Sixteen Changes to a Nanobody Against a Streptococcal Domain

The target is the DUF6287 domain-containing protein from Streptococcus canis, possibly one domain of it: MDLESIKQGNFSSISGTWRRARDGSTLVFDNQGLTDQSLELSISIVDGNVIGSLKQNDSMTGGSIVVFLPAGVSHPYATNEAPDKSDQTKERIWSGNGIAYDDSDFYYKVGN
The binder is a nanobody, and this is the starting sequence: EVQLVESGGGLVQAGGSLRLSCVASGITNPDSLRAWYRQPPGNERDWVATILAGFKLYADSVKGRFTVSRDNAKNTLYLQMNSLEPEDTATYYCWDGKRKIWGQGTLVTVSS

Co-folded model of the target and the binder:
Amino acid sequence: MDLESIKQGNFSSISGTWRRARDGSTLVFDNQGLTDQSLELSISIVDGNVIGSLKQNDSMTGGSIVVFLPAGVSHPYATNEAPDKSDQTKERIWSGNGIAYDDSDFYYKVGN
Amino acid sequence: EVQLVESGGGLVQAGGSLRLSCVASGITNPDSLRAWYRQPPGNERDWVATILAGFKLYADSVKGRFTVSRDNAKNTLYLQMNSLEPEDTATYYCWDGKRKIWGQGTLVTVSS
């Protein structure tokens, strides 16, 4: 996972399918971003972190924050009271709006 | 040394409106994550709304009724709450993601 490339709109380092256990949903990336044209992903730099917004294209409300996490990097909003419970030895993508960071809330790359 | 102080809570009748304010001490990055959460009596703290850079995100239970906004000149986060329902009764908390701090909370009681 290359956060510097993602900042510049190059998603090659995360291309493939990512799956979240909580609901079985997937995110599929190619080098240009999400392949699902019904989704809108916007990237920003917030407090030194690569953070995005993920929405359905037609939605005026809803959506979630997306955080791109290299191996060995904890969720930037985790605390001692709400720790990052994911497998931090792996690259993960987190999407949500809550203050709990259970492993099932993280996308892990599948296959390949 | 950053502190968050919520205000604007109170008793309101169902169908009514209320605007909450959260004043932050000190100057922060205007693009930093700020959010509203609420804790209904006897329940856990639930996410309500997030503002991040230009992104505004809402929980399904409040979308179309609540609006989050930010006045960076006043270091103030707002939550405009319309069409209030008894289920909106909770203590409302402001959250700053960069500093990982909570405000003290402001109680909103919606009577039927």
Every structure here, and every gain, loss or neutral result, is a computed estimate and not a laboratory measurement.

The first variant carried K100E, in the binder's CDR3 loop, counting residues straight along the chain. The calculation strongly disfavored it, so the starting design remained the current lead. K100 had reached the target's loop at P76 to T79, with its side chain hydrogen-bonded to the backbone of P76 and A78 and lying against Y77 and T79. With E100, the model gave no trustworthy placement from which contacts could be read. A likely reason is the reversal of charge, since a negative side chain replaced a positive one where the lysine had been well accommodated.

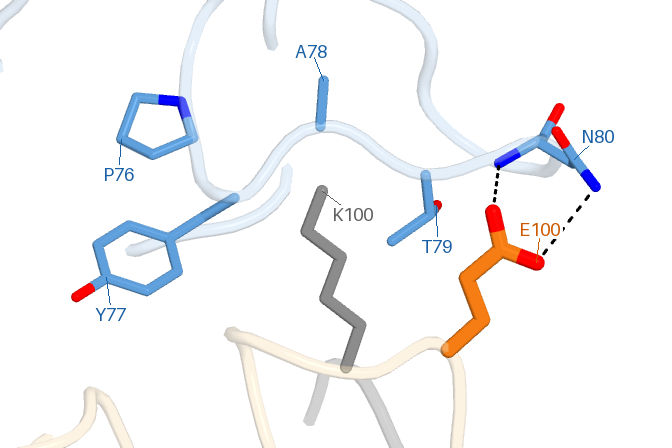
Close-up of K100E, with the old side chain in gray, the new one in orange, and target residues P76, Y77, A78, T79 and N80 in blue. Only one of the repeated predictions is pictured each time, with dashes for its possible hydrogen bonds; the discussion ignores those that don't recur across predictions.

Next came G97I, also in CDR3. This change was predicted to be very harmful, and the current lead stayed put. G97 has no side chain and made only slight contact with the target's Y77. Isoleucine added a greasy side chain that branches right beside the backbone, and the model could no longer place the residue with confidence. Perhaps this stretch of loop depends on glycine's flexibility, though the contacts alone cannot show that.

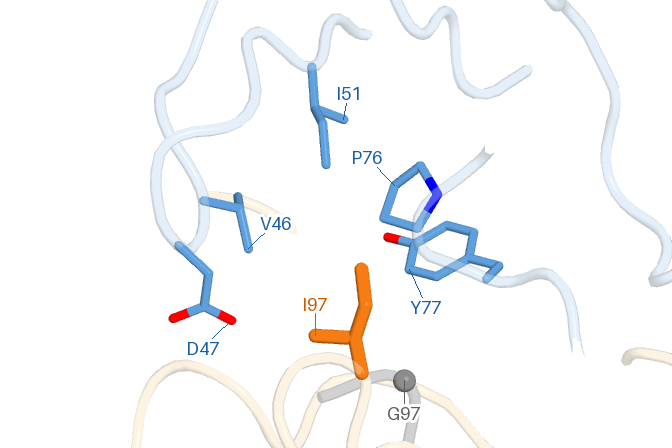
Close-up of G97I, with target residues V46, D47, I51, P76 and Y77.

The third variant took L33A, in CDR1. Predicted affinity fell, plainly but less drastically, and the change was dropped. L33 had rested against I65, on a target strand, and Y77, in a loop. Alanine is much smaller, and no dependable contacts were seen for it. The simplest inference is that the shorter side chain gave up greasy contact that leucine had supplied.

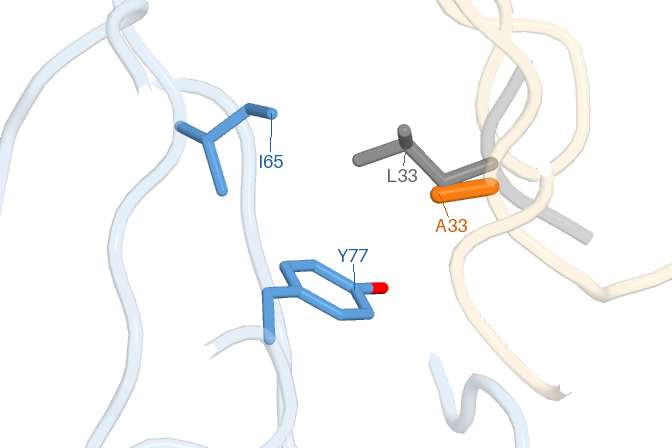
Close-up of L33A, with target residues I65 and Y77.

Then D31E, again in CDR1. The calculation was indifferent, and the current lead was kept. Both side chains are negatively charged, glutamate being slightly longer, and both only grazed the target's V46. Elsewhere, the binder's Y37 lost its contact with I99, without a visible cost overall. An edge position with so little contact probably has little to offer either way.

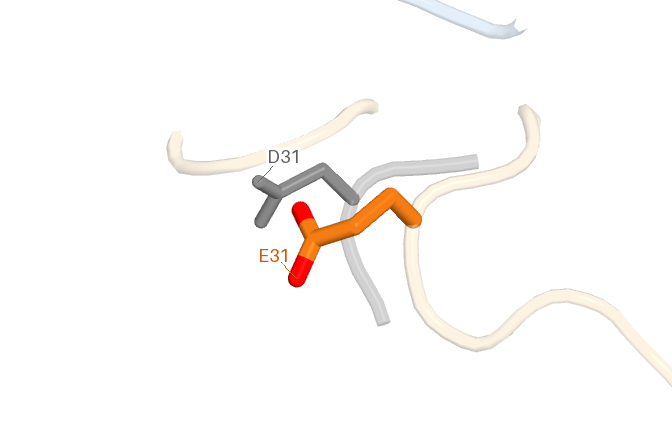
Close-up of D31E, where no target residue is close enough to be drawn.

The next variant carried F55W, in CDR2. This one was favored by the calculation, by a clear margin, and W55 became part of the current lead. F55 had touched S42, G52 and S53 on the target's strands. W55 kept all three and added I43, S44 and I51. Tryptophan is the larger aromatic, so the likely explanation is simply that it covers more of this surface, which mixes small, polar and greasy residues.

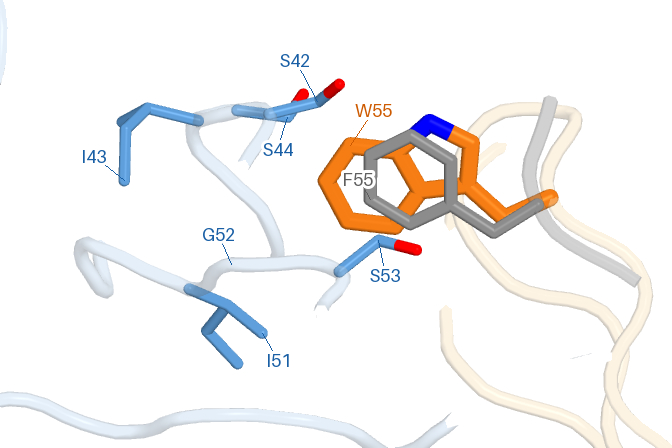
Close-up of F55W, with target residues S42, I43, S44, I51, G52 and S53.

K100E then came up a second time, now on the lead with W55. It was again expected to be a far weaker binder, and the lead did not change. The lysine's contacts were as before: side-chain hydrogen bonds to the backbone of P76 and A78, and packing against Y77 and T79. Once more, glutamate had no reliable placement. The improved contact at position 55 evidently did not offset the change at 100, where the wrong charge remains the likeliest reason.

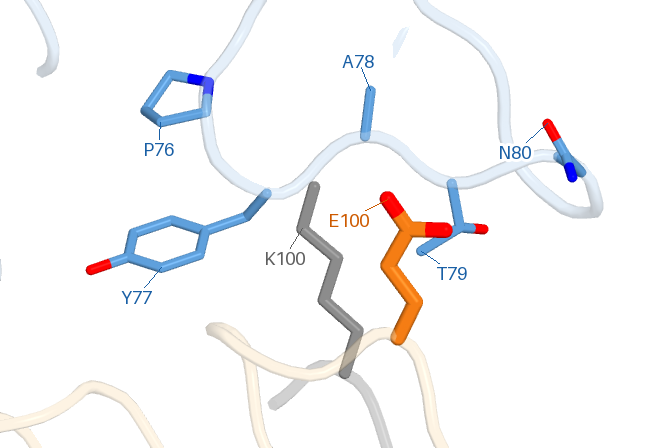
Close-up of K100E on the design carrying W55, with target residues P76, Y77, A78, T79 and N80.

Back in CDR1, the next change was D31S. It was predicted to be harmless, neither helping nor hurting, and D31 stayed. Here the negative charge disappeared altogether, leaving a small polar side chain. Serine brushed V46 as lightly as aspartate had. Since neither the charge nor the size of this residue seemed to matter, position 31 probably sits at the margin of the interface.

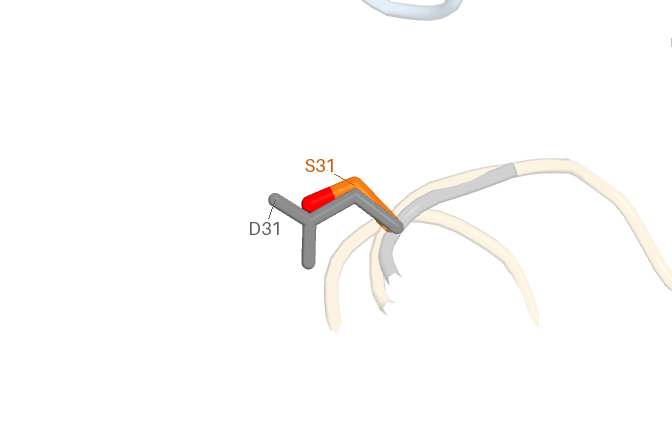
Close-up of D31S, where no target residue is close enough to be drawn.

L33M followed. The modelled interface neither improved nor deteriorated to any real degree, and leucine was retained. In the current lead, L33 lay against Y77. Methionine, also greasy and of similar bulk, touched both I65 and Y77, and the binder's K98 gained a salt bridge with the target's D47. On paper that is a richer set of contacts, yet the ranking did not move. What the contacts do suggest is that methionine can fill leucine's role here.

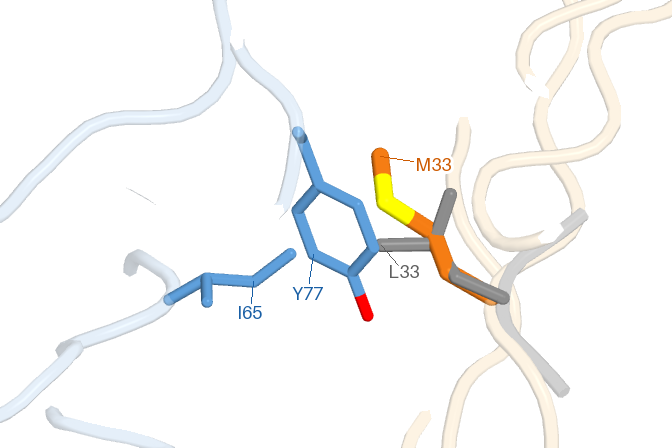
Close-up of L33M, with target residues I65 and Y77.

The next variant placed a large aromatic at the glycine: G97Y. Its predicted affinity was about level with that of the current lead, so it was not adopted. Y97 packed against Y77 and I99, and its side chain hydrogen-bonded to the backbone of N97, a target residue that happens to share its number. The binder's L52 also gained contact with I51, and W95 with I99. The contacts do not explain why all this earned nothing. It does show that bulk alone is not what ruled out isoleucine at this position.

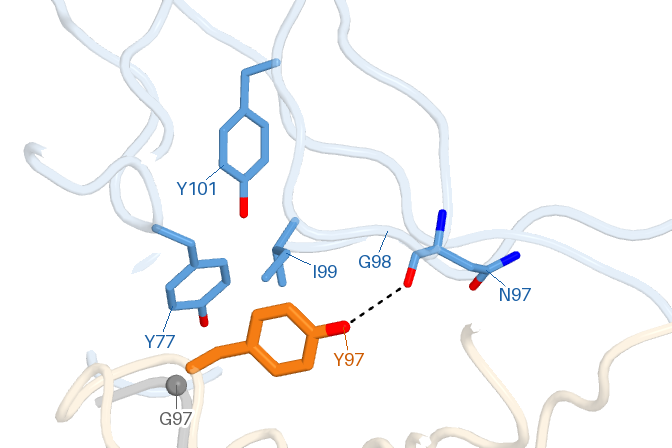
Close-up of G97Y, with target residues Y77, N97, G98, I99 and Y101.

At position 100, the next change was K100L. The calculation disfavored it heavily, and lysine stayed in the lead. Leucine is greasy and might seem a fair partner for Y77, but it carries no charge and cannot form side-chain hydrogen bonds. The lysine's bonds to the backbone of P76 and A78 therefore had no replacement, and the model found no dependable placement for L100. Losing that polar end is the probable cause.

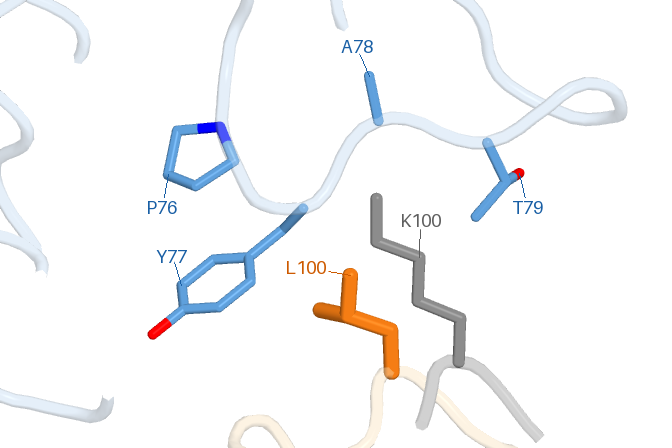
Close-up of K100L, with target residues P76, Y77, A78 and T79.

K100S came next. This too was predicted to be severely harmful, and the lead was unchanged. Serine can form hydrogen bonds, but it is short and uncharged. No contacts could be read for it with confidence, while K100 had held the P76 to T79 loop through both hydrogen bonds and packing. The inference is that polarity is not enough here without lysine's reach and charge.

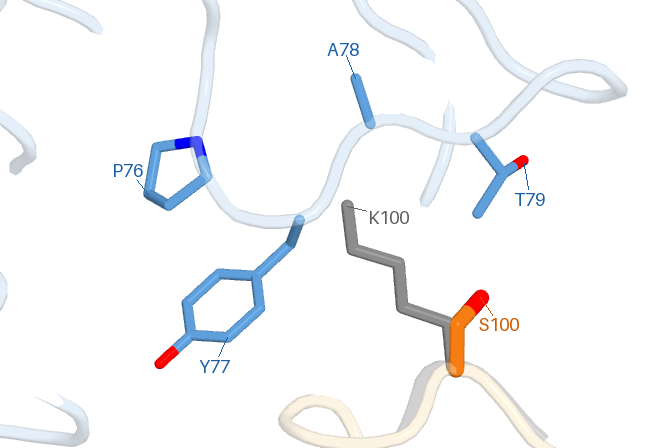
Close-up of K100S, the variant laid onto the earlier design's pose, with target residues P76, Y77, A78 and T79.

The next variant had T50V, in CDR2. It was expected to be a weaker binder, and T50 was kept. The two side chains are close in size, but valine lacks threonine's hydroxyl group. V50 made fuller contact with I65, which T50 had only skimmed, while the binder's Y37 lost its side-chain hydrogen bond to the backbone of N97. That loss may have contributed, but the contacts do not settle the matter.

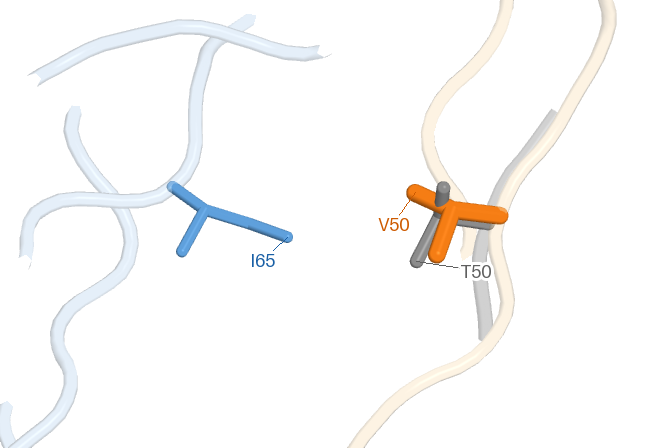
Close-up of T50V, with target residue I65.

Then S32A, in CDR1. The calculation saw no meaningful difference, and serine stayed. Both residues made only light contact with V46 and D47. Removing the hydroxyl group cost nothing visible, and K98 gained a salt bridge with D47. In this setting, the serine's polarity was apparently dispensable.

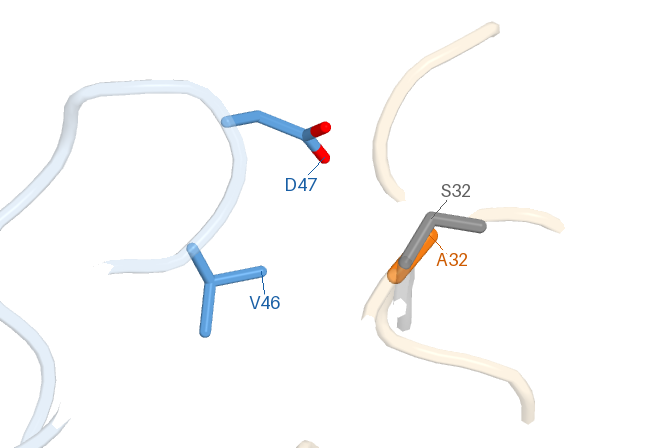
Close-up of S32A, with target residues V46 and D47.

At the same position, the next change was S32K. The modelled interface deteriorated, and the lead stood. K32 formed a salt bridge with D47, and K98 formed one with the same residue. A new salt bridge sounds like a benefit, but here two positive side chains gathered around one negative one. Their mutual repulsion may have outweighed the attraction, though that is only an inference.

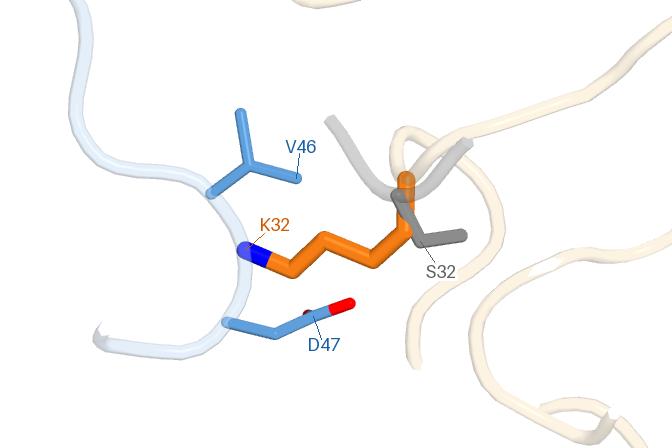
Close-up of S32K, with target residues V46 and D47.

L57F, in CDR2, was next. Predicted affinity rose by a large margin, and F57 joined W55 in the current lead. L57 had packed against G63, S64 and I65. F57 kept those contacts and added S53 and N97. Around it, W95 gained contact with T79 and I99, and K98 gained a salt bridge with D47. Y37 lost its hydrogen bond to the backbone of N97, so losing that bond need not sink a design. The broader aromatic ring probably explains part of the gain, but the contacts that shifted elsewhere may share in it.

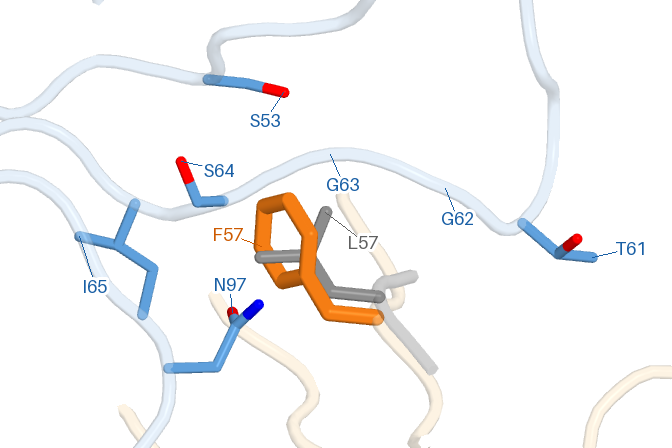
Close-up of L57F, with target residues S53, T61, G62, G63, S64, I65 and N97.

The next variant carried L52T, also in CDR2. This change was predicted to be harmful, and L52 was kept. L52 had lain against V46 and I65, both greasy strand residues. Threonine, smaller and more polar, only skimmed them. L33 gained a backbone hydrogen bond to D47, but N29 lost its hydrogen bond to D47, Y58 its contact with T61, and K98 its salt bridge with D47. Poorer greasy contact at 52 is a reasonable explanation, with those other losses possibly adding to it.

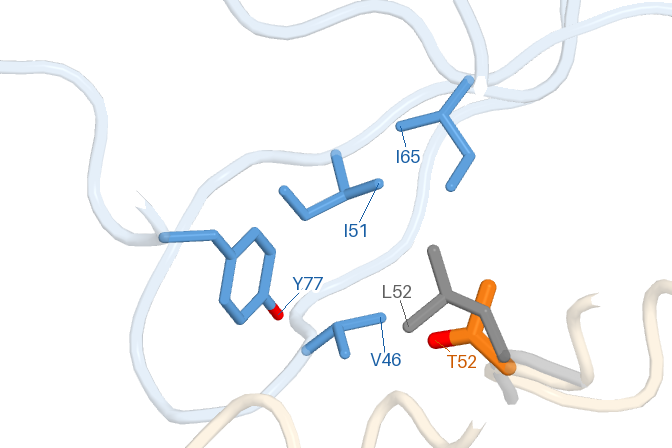
Close-up of L52T, with target residues V46, I51, I65 and Y77.

The overall best is therefore the starting nanobody with F55W/L57F, predicted to be far better than where it began: EVQLVESGGGLVQAGGSLRLSCVASGITNPDSLRAWYRQPPGNERDWVATILAGWKFYADSVKGRFTVSRDNAKNTLYLQMNSLEPEDTATYYCWDGKRKIWGQGTLVTVSS

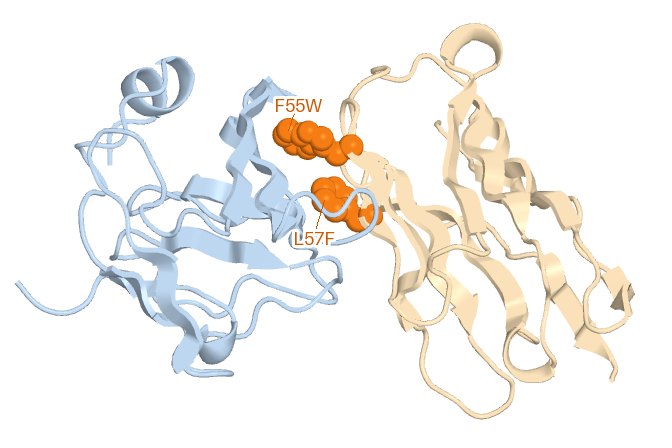
The whole final complex, target in pale blue and binder in pale orange, with the side chains that differ from the start shown as orange spheres.

So what does this target want from a binder? The predictions favor broad aromatic side chains in CDR2: tryptophan over phenylalanine at 55, against the strand residues S42 to S44 and I51 to S53, and phenylalanine over leucine at 57, around G63 to I65. Beside them, position 52 calls for a greasy side chain such as leucine facing V46 and I65, and threonine is best avoided. Position 33 calls for leucine or methionine near Y77, not alanine.

Position 100 is the most demanding. Lysine suits the P76 to T79 loop, and glutamate, leucine and serine were all strongly disfavored. At 97, glycine is the safe choice; tyrosine was tolerated, isoleucine was not. At 50, threonine was preferred to valine, for reasons that remain unclear. Near D47, K98 already supplies a positive charge, and a second lysine at 32 was predicted to hurt, whereas serine and alanine there were equivalent. Position 31 accepted aspartate, glutamate or serine alike, so it is an unlikely place to look for gains. The wider lesson is that added contacts helped at 55 and 57 but not at 97 or 32, so a longer contact list is no guarantee of a better prediction.